The target is TsaM1, the iron-sulfur subunit of toluene-4-sulfonate monooxygenase from Xenorhabdus, or possibly one domain of it: MGVKQINYSGALLINFPAENERVVVYVENNKIIALNDKCPHRGGPIHLCKKHADGTLECLWHGNIIKKPAMSKNISAIYYRSTGKVILVSVTKMDREWPVKTIS

The starting binder is a nanobody: QVQLQESGGGLVQAGGSLRLSCAASGRTSSIAIMGWFRQAPGKEREFVATVNLRVGYPVYADFVKGRFTLSRDNAKNMVYLQMNSLKPEDTAVYYCGATSDHVFDVENVDLDYWGQGTQVTVSS

A model of the two together, with the target as the first chain:
Amino acid sequence: MGVKQINYSGALLINFPAENERVVVYVENNKIIALNDKCPHRGGPIHLCKKHADGTLECLWHGNIIKKPAMSKNISAIYYRSTGKVILVSVTKMDREWPVKTIS
Amino acid sequence: QVQLQESGGGLVQAGGSLRLSCAASGRTSSIAIMGWFRQAPGKEREFVATVNLRVGYPVYADFVKGRFTLSRDNAKNMVYLQMNSLKPEDTAVYYCGATSDHVFDVENVDLDYWGQGTQVTVSS
């Protein structure tokens, strides 16, 4: 289990190398969202998808349309909107690395 | 469907202690986060403490300053809030809340399930 505190300045990309998972955490319409960043087809990066007006996502790799991207189960996030503070809590085993990068 | 029931509230003098309990029943296997929130008269409901039930790491509001301790018993689907060094400004209705989401905005909380609340009154 691990805890990181980050000042939110853009979407966060979180890698879990041991689990071969990637999560994107971002704020949209005053809501914090944590999604599995791997396209269900072939694992392409959902954070790079083209967003259509109806809210669907188009995968860059094969053009698949993703209507409801999967919510992440690898991270818990507590968000303080007024200050921009985010507390990330990894639900993976304590001794595993999970690097975080701001991507926008 | 999940039901939450708080207990342990009451009247206590400043400097005193109370222990709140929240029992979850129903389809509890989907709950990811449980926690405590409070609402004083004329104020908005505010975050007190939460825990992700899989990880067990509690997160506290800044005003807690080590006075409250959140604990859990996953086998019984219970969370507890031990409240020590109580002050008159801790007077509020305390709510247990739960959600199947792993993410939580402490300032715009819309959890899936709420209890009825338990009154805590701290006299000077």

The site centers on the target strand from Ser76 to Arg81, flanked by nonpolar residues such as Val3, Ile32, Ile87 and Val89. The binder's CDR3 pairs with this strand through backbone hydrogen bonds, while CDR2 lies alongside. Numbering is sequential along each chain rather than by an antibody scheme. All structures and substitution effects here are computed, not measured.

## Positions 52 and 103

Binder Asn52 grazes target Ser76 and Val91, and binder Val103 rests against target Ile32 and Ala77. With asparagine 52 to lysine and valine 103 to phenylalanine, is predicted binding better, worse or the same as in the starting design?

Worse. No reliable pose emerges. Either larger side chain might crowd the interface, but their effects cannot be separated.

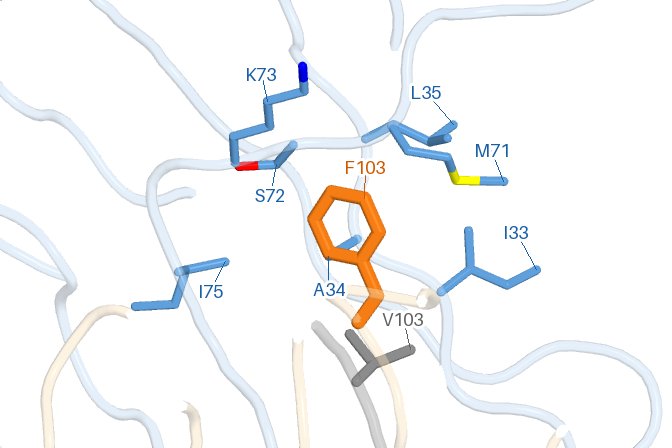
Valine 103 to phenylalanine is overlaid on the earlier pose near target Ile33, Ala34 and Ile75, with the old side chain gray, the new one orange and the target blue. These views use one predicted model apiece and draw its polar contacts as dashes; some don't hold up in repeat predictions, and the text doesn't count them.

## Positions 59 and 104

Binder Val59 touches target Ile78 and Ile87. Binder Phe104 also meets Ile78, and its backbone bonds to target Ala77 and Tyr79. Do valine 59 to leucine and phenylalanine 104 to methionine diminish predicted binding?

No, it is essentially undiminished. Leu59 keeps the same partners. Met104 loses Ile78 but retains the backbone bonds, which may be why the pair is tolerated. The starting design remains the running best.

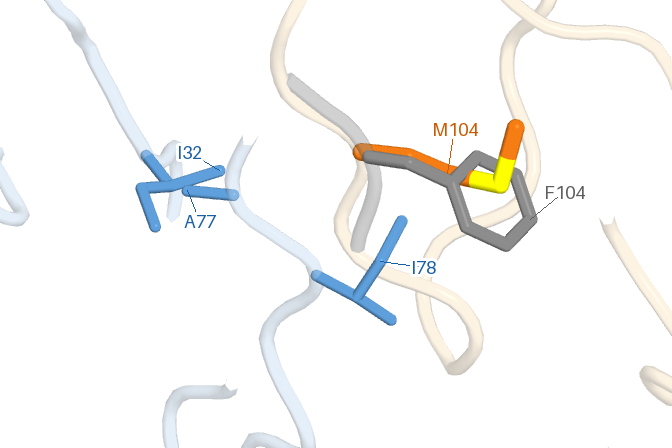
Phenylalanine 104 to methionine is shown with target Ile32, Ala77 and Ile78.

## Position 57

Binder Tyr57, in CDR2, lies against target Val3 and Val89. Is tyrosine 57 to lysine predicted to disrupt association?

Yes, association is disrupted in the prediction, and the binder cannot be placed with confidence. A flexible, charged side chain probably covers these greasy valines less well than a ring does.

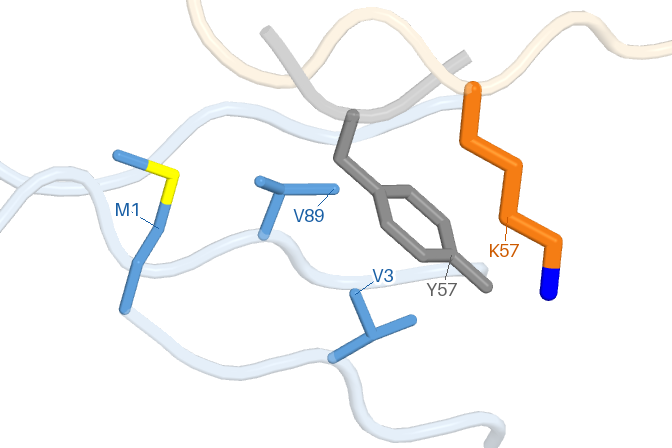
Tyrosine 57 to lysine is shown with target Met1, Val3 and Val89.

## Position 103

Binder Val103, in CDR3, contacts target Ile32 and Ala77. What happens to predicted binding with valine 103 to methionine?

Nothing really; it is roughly unchanged. Met103 keeps both partners and reaches target Ile33, Ala34 and Ser76. There seems to be room for a longer chain, but the added contacts bring no clear gain, and valine stays.

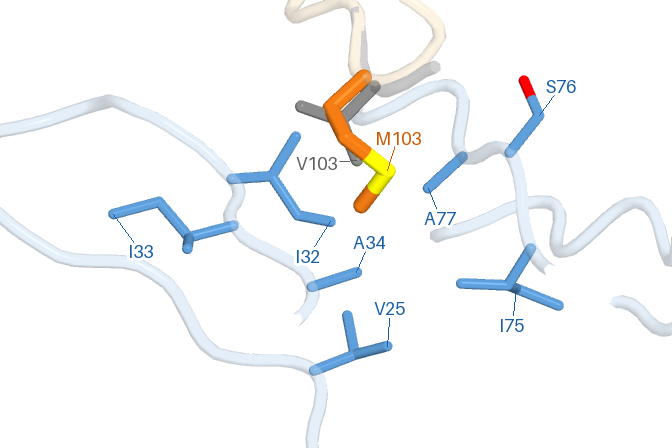
Valine 103 to methionine is shown with target Ile32, Ile33, Ala34, Ser76 and Ala77.

## Position 57 again

Binder Tyr57 still covers target Val3 and Val89. Is the tyrosine 57 to phenylalanine variant predicted to bind better, worse or the same as the running best?

About the same, so tyrosine is kept. Phe57 holds Val3 but lets go of Val89. Together with the lysine result, this suggests that the ring matters more than its hydroxyl.

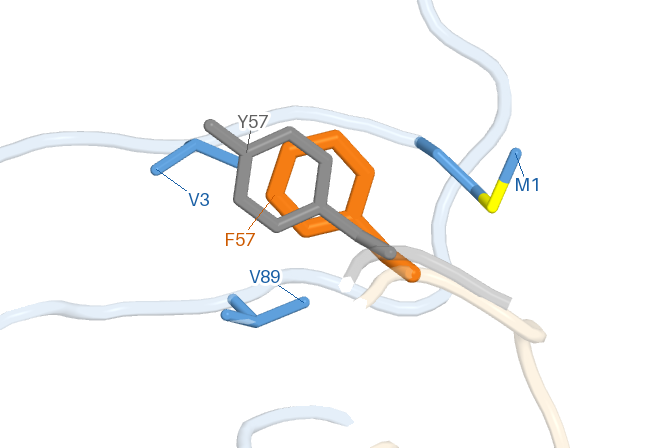
Tyrosine 57 to phenylalanine is shown with target Met1, Val3 and Val89.

## Positions 102 and 104

The backbone of binder His102 hydrogen-bonds to target Ser76 and Ala77. Binder Phe104 pairs with target Ala77 and Tyr79 and touches Ile78. Is predicted binding diminished by histidine 102 to phenylalanine with phenylalanine 104 to isoleucine?

No, it is enhanced, and this variant becomes the running best. The backbone bonds survive, Ile104 keeps Ile78, and Phe102 adds contact with target Lys73 and Val91. The extra nonpolar packing may help, as may isoleucine's preference for strands, but neither substitution can be credited alone.

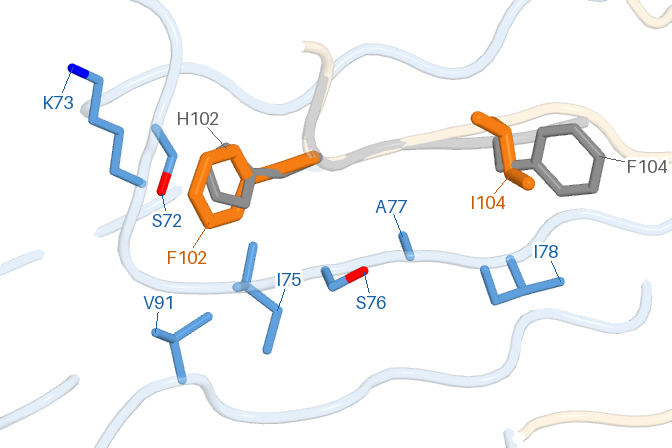
Histidine 102 to phenylalanine and phenylalanine 104 to isoleucine are shown with target Lys73, Ser76, Ala77, Ile78 and Val91.

## Position 105

Binder Asp105 sits against target Tyr79 and Arg81. Does aspartate 105 to glutamine disrupt the modelled association?

Yes, it is weakened. Gln105 keeps only Tyr79, and binder Asn108 also loses Arg81. In this pose, the short acidic side chain may help hold the arginine nearby.

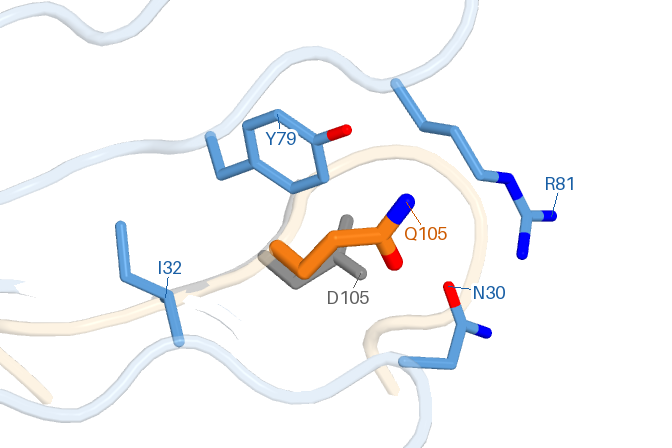
Aspartate 105 to glutamine is shown with target Asn30, Tyr79 and Arg81.

## Position 104

Binder Ile104 leans on target Ile78, with its backbone bonded to target Ala77 and Tyr79. What happens to predicted binding with isoleucine 104 to serine?

It gets much weaker, leaving no dependable pose. Serine can make the same backbone bonds, but it probably lacks the nonpolar bulk to shelter and support them.

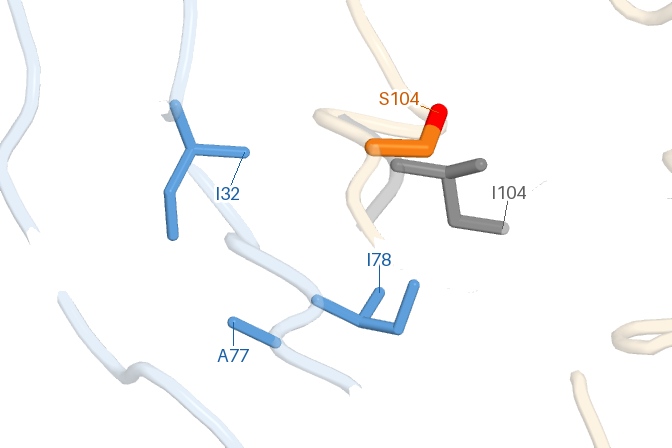
Isoleucine 104 to serine is shown with target Ile32, Ala77 and Ile78.

## Positions 50 and 52

In CDR2, binder Thr50 just brushes target Ile78, and binder Asn52 touches target Ser76. With threonine 50 to methionine and asparagine 52 to serine, is predicted binding better, worse or the same?

Worse. Met50 settles against Ile78, Ser52 hydrogen-bonds to Ser76, and binder Arg54 bonds to the backbone of target Lys73. Binder Val59 loses Ile78, perhaps displaced by the methionine, but the contacts do not clearly explain the decline.

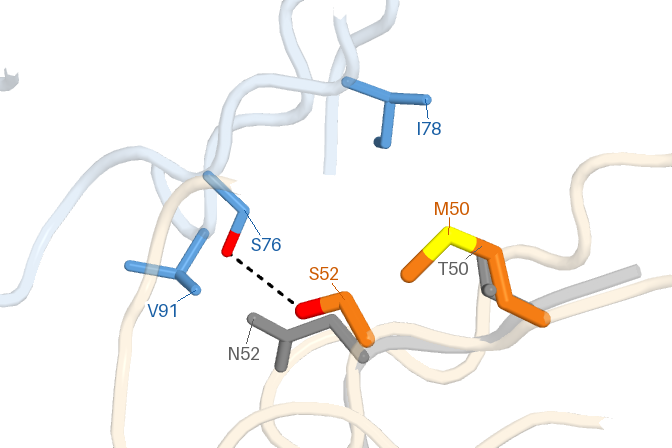
Threonine 50 to methionine and asparagine 52 to serine are shown with target Ser76, Ile78 and Val91.

## Position 58

Binder Pro58, in CDR2, has no consistent contact with the target. Is predicted binding diminished in the proline 58 to threonine variant?

No, it is enhanced, giving a new running best. Thr58 makes no lasting contact either, but binder Tyr57 gains target Ile78 and Ile87, while a few contacts elsewhere lapse, including that of binder Phe47 with target Tyr80. Removing proline's backbone constraint may let CDR2 settle more favorably.

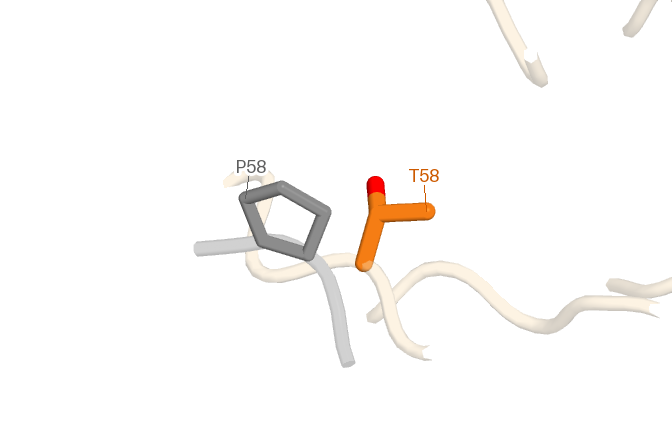
Proline 58 to threonine is shown, with no target residue close enough to draw.

## Positions 104 and 105

Binder Ile104 pairs with the target strand and touches Ile78. Binder Asp105 meets target Tyr79 and now forms a salt bridge with Arg81. Are isoleucine 104 to valine and aspartate 105 to glutamate predicted to disrupt association?

Yes, association is expected to weaken. Val104 keeps the backbone bonds but loses Ile78. Glu105 reaches target Asn30 and trades the salt bridge for a hydrogen bond to Arg81's backbone. Methionine at 104 gives up Ile78 without evident cost, so the lost bridge is a plausible cause, though unproven in this pair.

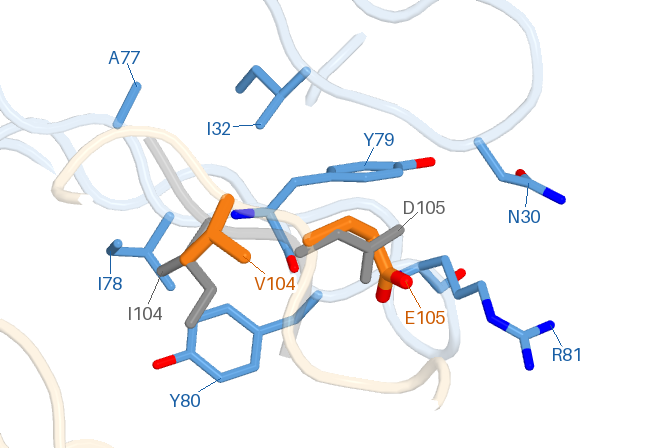
Isoleucine 104 to valine and aspartate 105 to glutamate are shown with target Asn30, Ile78, Tyr79 and Arg81.

## Position 107

Binder Glu107 lies along target Tyr80, Arg81 and Ser82, hydrogen-bonding to the backbone of the latter two and to the serine side chain. What happens to predicted binding with glutamate 107 to serine?

It gets far weaker, and the binder's placement becomes uncertain. Serine is probably too short, and lacks the carboxylate, to maintain this network.

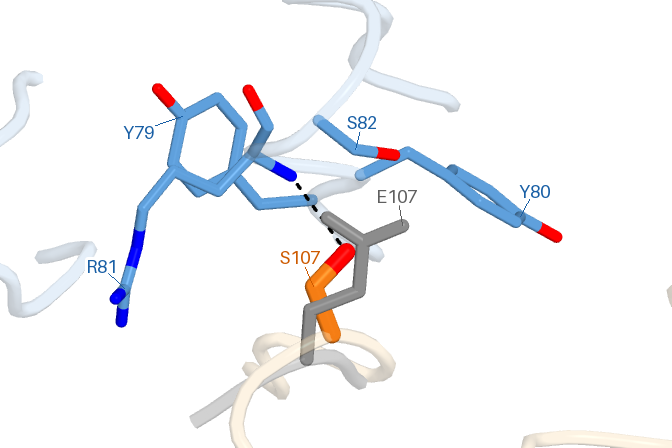
Glutamate 107 to serine is shown with target Tyr80, Arg81 and Ser82.

## Position 107 again

Binder Glu107 retains its hydrogen bonds to target Arg81 and Ser82. Is the glutamate 107 to tyrosine variant predicted to bind better, worse or the same as the running best?

Far worse, with no trustworthy pose. Tyrosine has length and a hydroxyl, yet fares like serine, suggesting that the site prefers a carboxylate on a flexible chain.

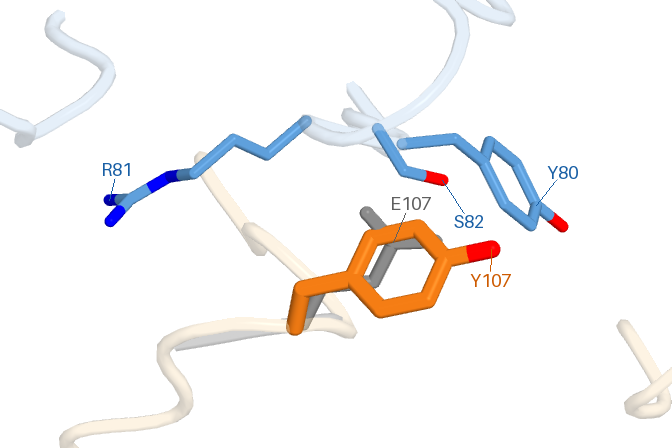
Glutamate 107 to tyrosine is overlaid on the earlier pose beside target Tyr80, Arg81 and Ser82.

## Positions 104 and 108

Binder Ile104 touches target Ile78 and bonds through its backbone to Ala77 and Tyr79, while binder Asn108 contacts target Arg81. Do isoleucine 104 to proline and asparagine 108 to aspartate diminish predicted binding?

Yes, greatly, and no convincing pose remains. Proline has no backbone hydrogen to donate and likely breaks the strand pairing, although the aspartate's share is unknown.

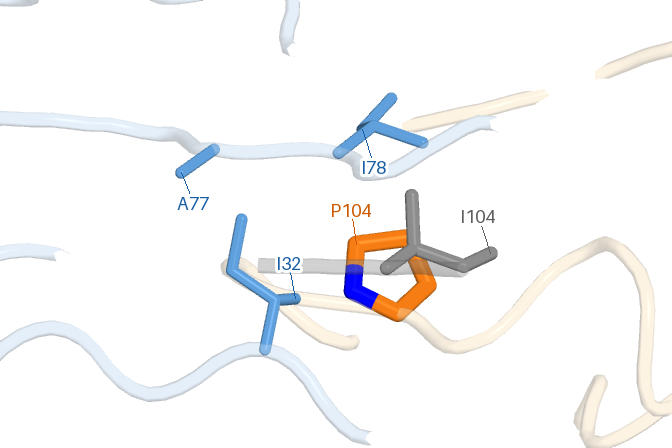
Isoleucine 104 to proline is shown with target Ile32, Ala77 and Ile78.

## Positions 52 and 105

Binder Asn52 hydrogen-bonds to target Ser76. Binder Asp105 touches target Tyr79 and is salt-bridged to Arg81. Do asparagine 52 to aspartate and aspartate 105 to phenylalanine disrupt the modelled association?

No, association is promoted in the prediction, and this becomes the running best. The pose shifts, with CDR3 now pairing with target Ile78 and Tyr80, a residue further along the strand. Asp52 keeps its Ser76 bond, touches target Ala77 and gains a backbone hydrogen bond to Tyr79. Phe105 nestles against target Asn30, Tyr80 and Ser82, and binder Glu107 takes over the salt bridge to Arg81. This rearrangement may explain why Asp105 can be spared, but the credit belongs to the pair.

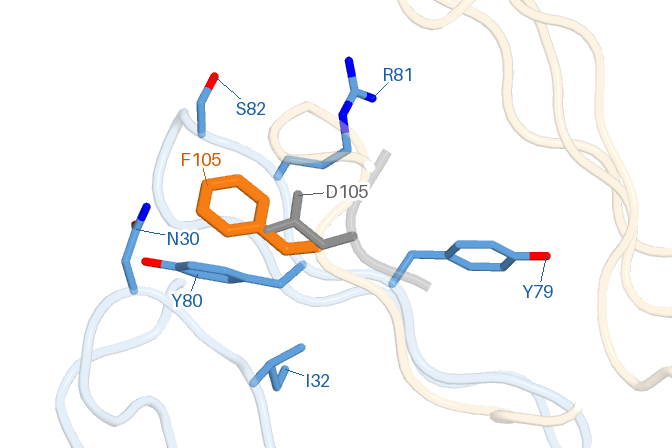
Aspartate 105 to phenylalanine is shown with target Asn30, Tyr80, Arg81 and Ser82.

## Positions 52 and 55

Binder Asp52 bonds to target Ser76 and Tyr79, and binder Val55 touches target Met1, Ser76 and Val91. What happens to predicted binding with aspartate 52 to methionine and valine 55 to methionine?

It gets much weaker. Both methionines reach more of the target, including Val89, but position 52 loses its hydrogen bonds, and binder Ile33 and Thr50 lose target Tyr79. The added bulk probably fails to make up for those losses, though either substitution could be responsible.

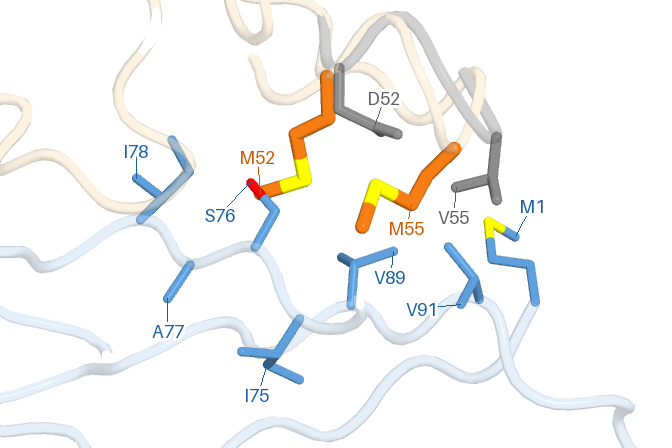
Aspartate 52 to methionine and valine 55 to methionine are shown with target Met1, Ser76, Ile78, Val89 and Val91.

## What the predictions favor

The best design overall carries asparagine 52 to aspartate, proline 58 to threonine, histidine 102 to phenylalanine, phenylalanine 104 to isoleucine and aspartate 105 to phenylalanine. It is predicted to bind far better than the starting design, with moderate confidence in its interface: QVQLQESGGGLVQAGGSLRLSCAASGRTSSIAIMGWFRQAPGKEREFVATVDLRVGYTVYADFVKGRFTLSRDNAKNMVYLQMNSLKPEDTAVYYCGATSDFVIFVENVDLDYWGQGTQVTVSS

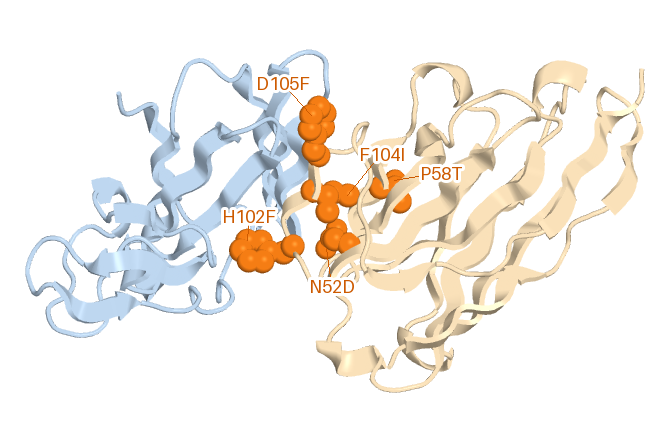
The final complex shows the target in pale blue, the binder in pale orange and side chains that differ from the start as orange spheres.

The predictions favor a CDR3 that pairs with the target's exposed strand through binder positions 102, 104 and 106 and carries nonpolar side chains. In the final pose, Phe102 sits among target Ala34, Met71 and Ile75, Val103 meets target Ile32, and Ile104 rests on target Tyr79. Phe105 suits this shifted pose, in combination with Asp52. Binder position 107 favors glutamate, facing target Arg81 and Ser82.

In CDR2, the predictions favor an aromatic ring at 57 over the target's nonpolar patch, threonine over proline at 58, and aspartate at 52 bonding to target Ser76. They disfavor lysine at 57, serine or tyrosine at 107, serine and probably proline at 104, and methionines together at 52 and 55. Touching more of the target is not in itself enough to improve predicted binding.